The target is a Lachnospiraceae protein annotated as a glutamyl-tRNA amidotransferase, possibly just one domain of it. Its binding site spans helices, strands and loops, mixing hydrophobic and charged side chains.

Target sequence: MIIVDVNVFILDKFYDFELNEDAKVKEVIEEIVHMVEQKEKTAFTGDIKDMILVDNFRKDILNPDYTLAQQGIDSGWNLSLV

Starting antibody Fv, heavy and light chains: VH: QVQLVQSGAEVKKPGSSVKVSCKASGGTFSLSSFSWVRQAPGQGLEWMGSIIPGSGDTNYAQKFQGRVTITADESTSTAYMELSSLRSEDTAVYYCARKDIQEGEHWGQGTLVTVSS VL: DIQMTQSPSSVSASVGDRVTITCRASQGIYVILNWYQQKPGKAPKLLIYAAFLLQSGVPSRFSGSGSGTDFTLTISSLQPEDFATYYCQQSYDYSTFGQGTKVEIK

In silico complex, binder last:
């Protein structure tokens, strides 16, 4: 488990998440969306598969088929969900 | 396709208030934020504030804190911006905008508010 | 408030020119910066988000770069439809726009 800051583009809001660094990015995106839906009391009705996770330090798009750990993401990282 | 349709132009006197509406049509009040941005004649864009409709969480630019109130009504898919204590400097086109995945942002057509005595 | 300073305020250019517009934030904002195009009488149109991501439907001659405090919008070969005013916007802490850059026919 790692603790990261995530800027959620559609909300213009940062959230701190405890994430499983051994989960694939596509699964991490689903988890973030579900946690944000619970916090904001509103369902996301779009397609989650259209979302990407951006590494704000390296200015790069994370590959959805690899884990956070495989892509060098660790605690204190700053990400954007777009 | 989401469209944002705003209420019509208004003429107001100094010291009064205005409430502009922004209705999202063609989609749902999905997880998103609505922002309000104004533009005075011949001037740049000025961010006023935003709301997340589900939670009601709002953020206001410091310049407008205390004069602006942003609300949302999920049942009608409509966001509102109310600006009080109007001055002539508040004459502007007021836009609503909503962020969207992959589409970036949707903008309303703008609402001209004219403040004159 | 995070101040956003654009430069230049205007640029005269010809079709085919490379145009570069800069935006400077008063503090670090990572890559949480958008670029907009606005034509007279119209709402702004998002071109670039997250400093470097091209919005769907925007021509590839538009590109964004930078991080932290210094950001650049580049139009690699200016087209007739690109004469407009351009704004940067940070959404890292609240939100603020730059003052705008007007791109005019030389």
């Amino acid at each position: 488990m790692i603790i990261v800051d995530v800027n959620v583009f559609i909300l213009d809001k940062f959230y701190d998440f405890e994430l499983n660094e051994d989960a694939k990015v596509k699964e991490v995106i689903e988890e973030i969306v579900h946690m944000v839906e619970q916090k904001e009391k509103t369902a996301f009705t779009g397609d989650i598969k259209d979302m990407i996770l951006v590494d704000n330090f390296r200015k790069d798009i994370l590959n959805p088929d690899y884990t956070l750990a495989q892509q060098g993401i660790d605690s204190g990282w700053n990400l954007s969900l777009v | 396709q989401v469209q944002l349709v705003q209420s019509g132009a208004e003429v107001k006197k100094p010291g009064s208030s205005v409430k502009v509406s922004c209705k999202a049509s063609g989609g749902t009040f999905s997880l998103s934020s609505f922002s309000w941005v104004r533009q005075a004649p011949g001037q740049g864009l000025e961010w006023m504030g935003s709301i997340i409709p589900g939670s009601g969480d709002t953020n206001y630019a410091q310049k407008f804190q205390g004069r602006v109130t942003i609300t949302a009504d999920e049942s009608t898919s409509t966001a509102y911006m109310e600006l009080s204590s109007l001055r002539s400097e508040d004459t502007a086109v007021y836009y609503c905008a909503r962020k969207d995945i992959q589409e970036g942002e949707h903008w309303g057509q703008g609402t001209l508010v004219t403040v004159s005595s | 408030d995070i101040q956003m300073t654009q430069s230049p305020s205007s640029v005269s250019a010809s079709v085919g020119d490379r145009v570069t517009i800069t935006c400077r934030a008063s503090q670090g904002i990572y890559v949480i910066l958008n670029w907009y195009q606005q034509k007279p009488g119209k709402a702004p149109k998002l071109l670039i988000y997250a400093a470097f991501l091209l919005q769907s439907g925007v021509p590839s001659r538009f590109s964004g770069s930078g991080s932290g405090t210094d950001f650049t919008l580049t139009i690699s070969s200016l087209q007739p439809e690109d004469f407009a005013t351009y704004y940067c916007q940070q959404s890292y802490d609240y939100s603020t726009f730059g003052q705008g850059t007007k791109v005019e026919i030389k």

Numbering is sequential along each chain. All structures and effects on binding are computed predictions, not measurements. Each candidate is built on and compared with the template, the best design so far.

## Candidate 1: light 52

With F to G at light position 52, predicted binding falls sharply. In CDR-L2, F52 packs against target V54 and K59. Glycine has no side chain to cover them and keeps no steady contact, while light Y30 also loses target F57.

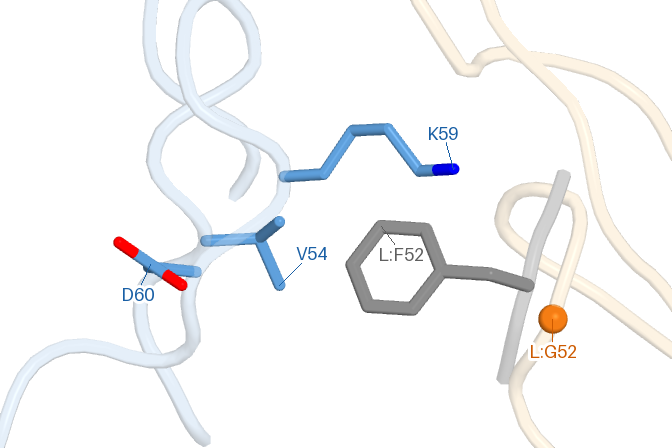
F to G at light 52 near target V54 and K59, with the old side chain gray, the new orange and target residues blue. The close-ups each come from a single predicted structure, whose polar contacts are dashed; some don't hold up in repeat predictions, and the text doesn't count them.

## Candidate 2: heavy 52

Changing I to L at heavy position 52 makes predicted binding worse. Both isomers pack against target L11 and E40 from CDR-H2, so the contacts offer no explanation. Isoleucine's branching may simply fit better.

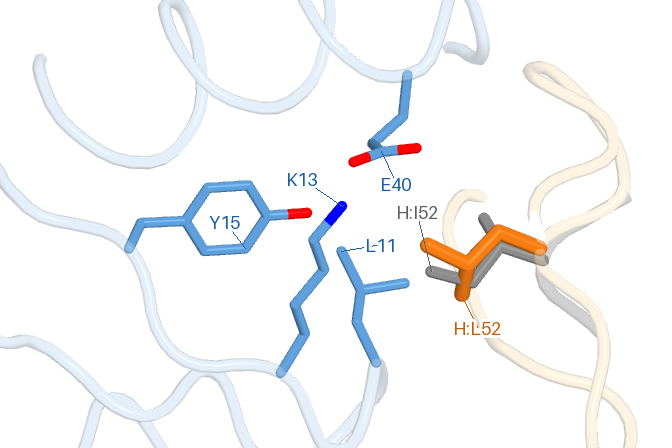
I to L at heavy 52, near target L11 and E40.

## Candidate 3: heavy 31, light 49

Against the template, L to N at heavy position 31 with Y to W at light position 49 is predicted to give a far poorer binder. In CDR-H1, L31 nestles among target I10, L11, V36, E40, T42 and F44, while framework Y49 rests on target F9 and V82. The candidate has no reliable pose. Polar asparagine may suit that largely hydrophobic pocket badly, but tryptophan's bulk could also be responsible.

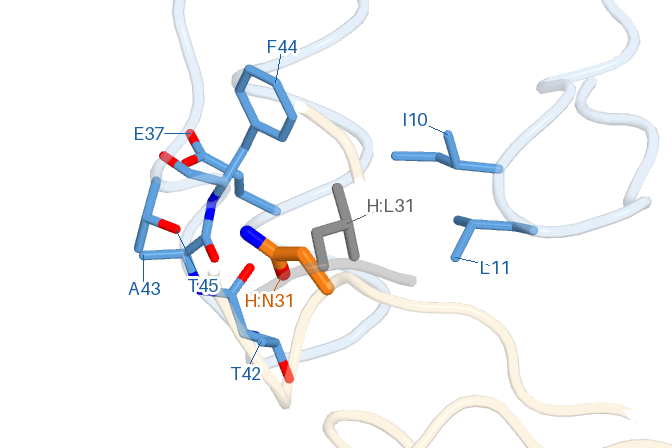
L to N at heavy 31, overlaid on the template's pose near target I10, L11 and F44.

## Candidate 4: light 32

Substituting I to M at light position 32 greatly diminishes predicted binding. This CDR-L1 residue packs against target N7 and F14 either way. The contacts leave the loss unexplained, though a compact, less flexible side chain may be preferred.

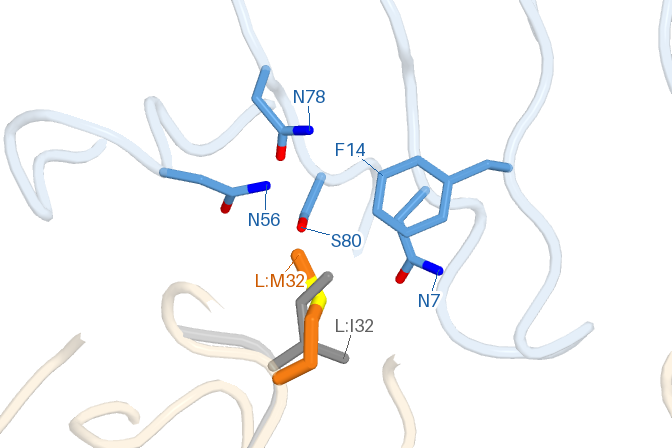
I to M at light 32, near target N7 and F14.

## Candidate 5: heavy 31 and 55

In this model, L to V at heavy position 31 with S to R at heavy position 55 appears much worse at binding. No dependable pose emerges. Valine may underfill leucine's pocket, and arginine, despite its complementary charge, may disrupt the hydrogen bonds that little S55 in CDR-H2 makes to target E40.

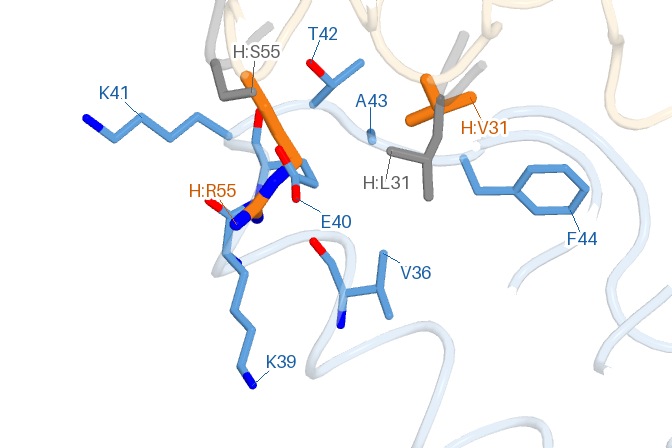
L to V at heavy 31 and S to R at heavy 55, overlaid on the template's pose near target V36, E40 and F44.

## Candidate 6: heavy 31 and 99

With L to I at heavy position 31 and K to Q at heavy position 99, predicted binding drops steeply. In CDR-H3, K99 packs on target F9 and I10 and forms a salt bridge with D12, which neutral glutamine cannot do. Isoleucine also reshapes the pocket-filling side chain. The pose is uncertain, and the two effects cannot be separated.

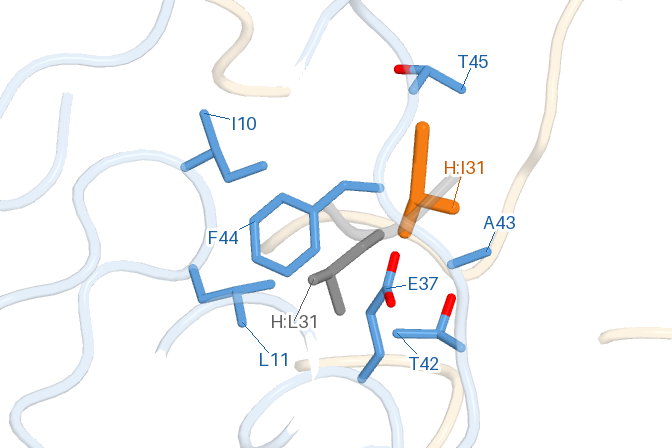
L to I at heavy 31, near target I10, L11 and F44.

## Candidate 7: heavy 32, light 49

When S to Y at heavy position 32 joins Y to L at light position 49, predicted binding gets much worse. Heavy 32 only grazes target I10 and L11 before and after, and light L49 still meets target F9 and V82. The contacts do not reveal the cause; crowding in CDR-H1 and loss of the light-chain ring are both possible.

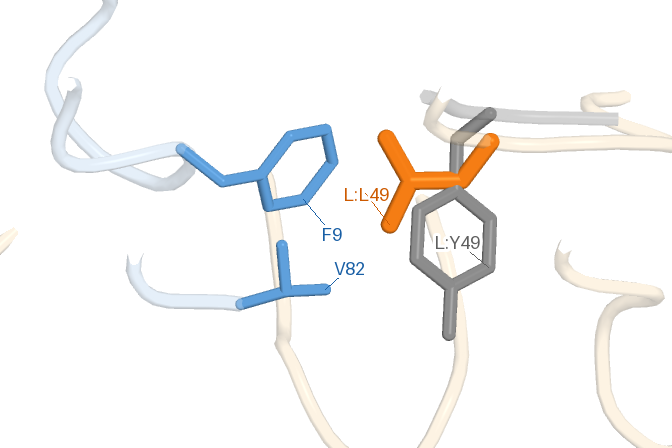
Y to L at light 49, near target F9 and V82.

## Candidate 8: heavy 102

Q to R at heavy position 102 is predicted to make a better binder. In CDR-H3, glutamine packs against target D50, whereas arginine only brushes it. Packing therefore does not explain the gain, but a positive charge near this aspartate plausibly does. This candidate becomes the template.

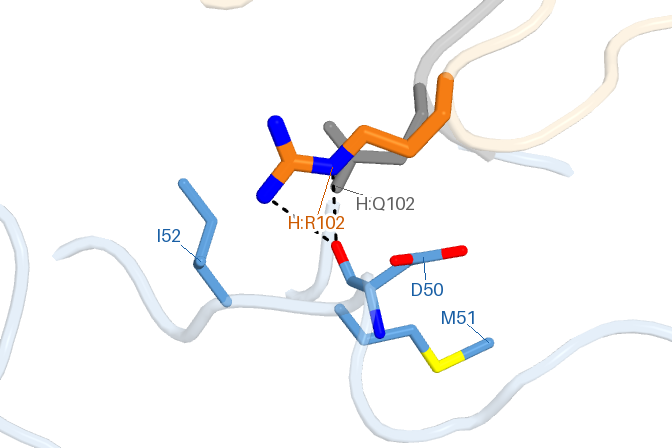
Q to R at heavy 102, near target D50 and M51.

## Candidate 9: heavy 52, light 49

Combining I to Y at heavy position 52 with Y to M at light position 49 severely weakens predicted binding, and no trustworthy pose is found. Tyrosine may fit poorly against target L11 and E40, where even leucine fares worse than isoleucine. Methionine also removes the ring facing target F9 and V82.

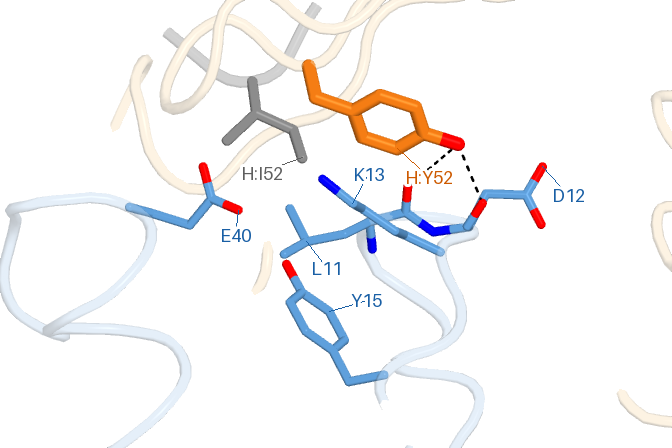
I to Y at heavy 52, near target L11 and E40.

## Candidate 10: heavy 102, light 30

R to W at heavy position 102 with Y to N at light position 30 appears worse at binding in the model. Tryptophan gives up the charge near target D50 and lies against G46 and D47. In CDR-L1, asparagine trades packing on target N56, F57 and N78 for a hydrogen bond to N78. Heavy L31 also loses target E40, and heavy I101 loses target I10. The new contacts seemingly cannot repay these losses.

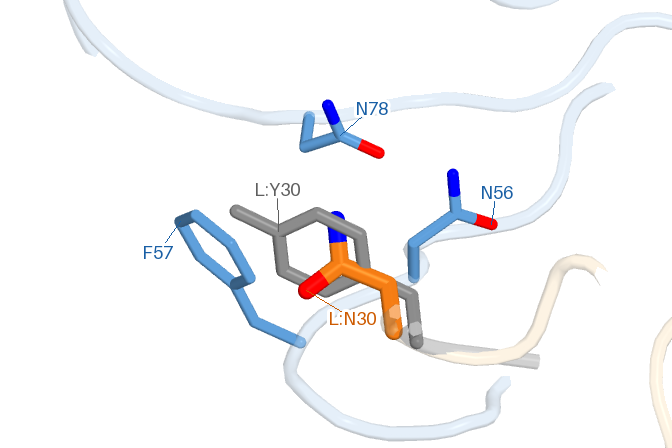
Y to N at light 30, near target N56, F57 and N78.

## Candidate 11: heavy 33

With S to T at heavy position 33, predicted binding falls. Threonine keeps this CDR-H1 residue's hydrogen bonds to the backbone of target I10 and its packing on L11, and adds a bond to L11's backbone. The contacts thus do not account for the decline; the extra methyl may be awkward so close to the target's main chain.

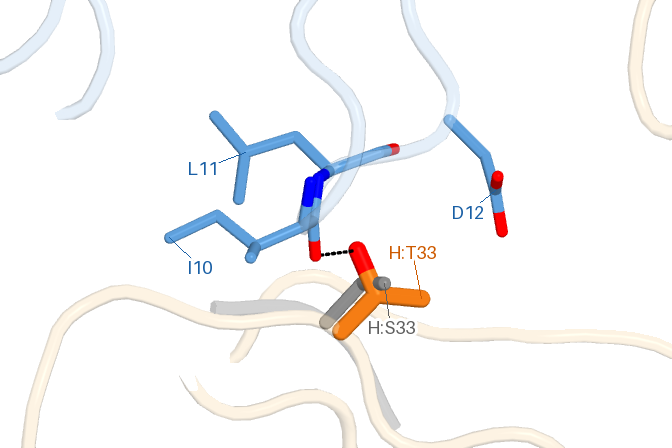
S to T at heavy 33, near target I10 and L11.

## Candidate 12: light 31 and 91

With V to I at light position 31 and S to T at light position 91, predicted binding gets better. In CDR-L1, isoleucine offers more hydrophobic surface to the same target residues, N56 and K59. In CDR-L3, threonine keeps serine's packing on target D12 and adds a hydrogen bond to it. Either could contribute, and both join heavy R102 in the template.

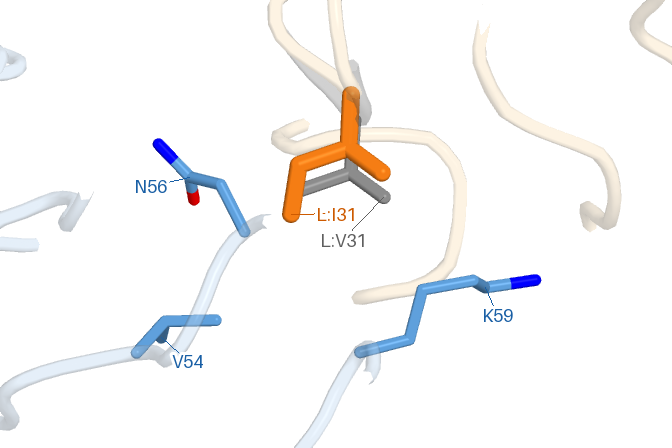
V to I at light 31, near target N56 and K59.

## Candidate 13: heavy 33 and 101

S to T at heavy position 33 with I to V at heavy position 101 is predicted to leave a far poorer binder. In CDR-H3, I101 reaches target I10, F44, D50 and M51, but shorter valine retains only M51. Heavy T33 loses one hydrogen bond to target I10, and heavy L31 stops packing there. Threonine is already unfavorable alone, and the lost packing probably compounds that.

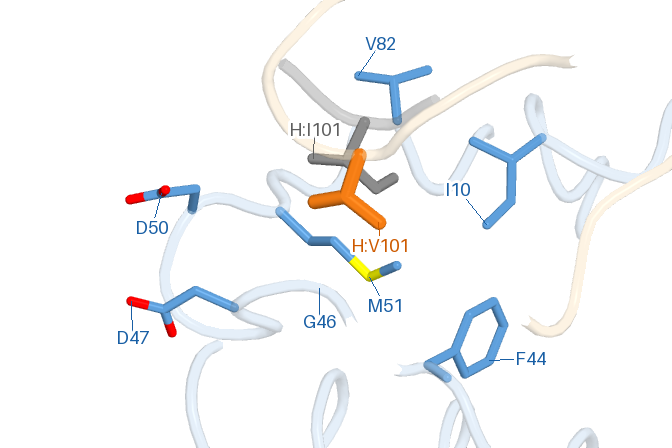
I to V at heavy 101, near target I10, F44, D50 and M51.

## Candidate 14: heavy 57, light 32

Pairing D to A at heavy position 57 with I to Y at light position 32 greatly reduces predicted binding. Alanine removes CDR-H2's salt bridge to target K13, along with a possible repulsion from E40. Tyrosine keeps isoleucine's partners and adds hydrogen bonds to target N56, N78 and S80. However, heavy S30 and L31 lose their bonds to target T45 and A43, respectively, suggesting that the binder shifts.

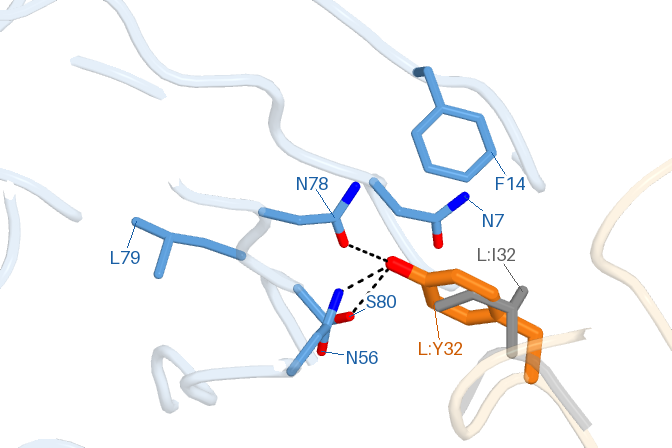
I to Y at light 32, near target F14, N56, N78 and S80.

## Candidate 15: light 30 and 49

In this model, Y to M at light position 30 with Y to F at light position 49 leaves binding about level. Methionine keeps target F57 and N78 and adds N56, while phenylalanine still covers target F9 and V82. Neither tyrosine hydroxyl seems essential. The template stays unchanged.

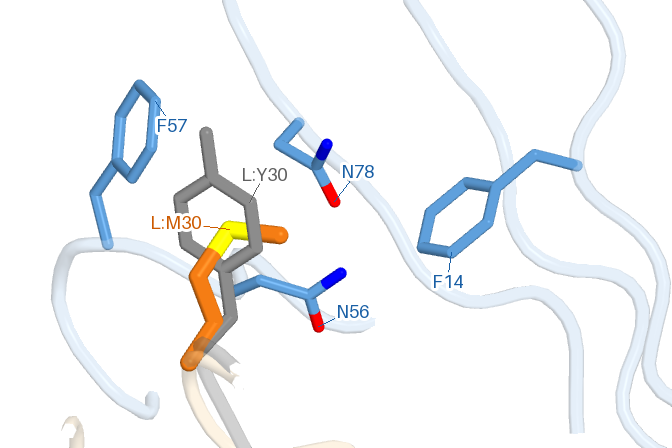
Y to M at light 30, near target N56, F57 and N78.

## What the predictions favor

Candidate 12 is the best overall, carrying heavy R102, light I31 and light T91. It is predicted to bind far better than the starting design, with a confidently modelled interface.

Final sequence: VH: QVQLVQSGAEVKKPGSSVKVSCKASGGTFSLSSFSWVRQAPGQGLEWMGSIIPGSGDTNYAQKFQGRVTITADESTSTAYMELSSLRSEDTAVYYCARKDIREGEHWGQGTLVTVSS VL: DIQMTQSPSSVSASVGDRVTITCRASQGIYIILNWYQQKPGKAPKLLIYAAFLLQSGVPSRFSGSGSGTDFTLTISSLQPEDFATYYCQQTYDYSTFGQGTKVEIK

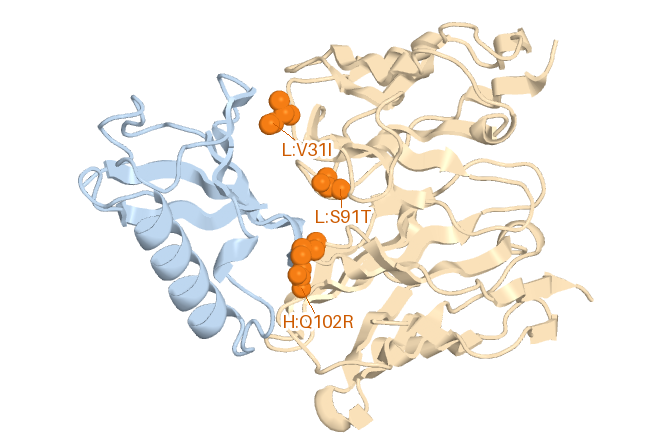
The final complex, with the target pale blue, the binder pale orange and substituted side chains as orange spheres.

The predictions favor closely fitted hydrophobic side chains: heavy L31 and I101 around target I10 and F44, heavy I52 on L11, and light I32 on F14. They favor rings at light 52, against target V54 and K59, and probably at light 49, against F9 and V82. Light 30 appears to accept either tyrosine or methionine.

Charge should be complementary. In the final model, heavy K99, D57 and R102 form salt bridges with target D12, K13 and D50, respectively, and light T91 hydrogen-bonds to D12. Small serines seem suited to heavy 33 and 55, against target I10 and E40.

Avoid stripping away packing, neutralizing paired charges or assuming that a similar side chain will fit, although evidence from paired substitutions remains tentative. Extra hydrogen bonds alone do not ensure better predicted binding.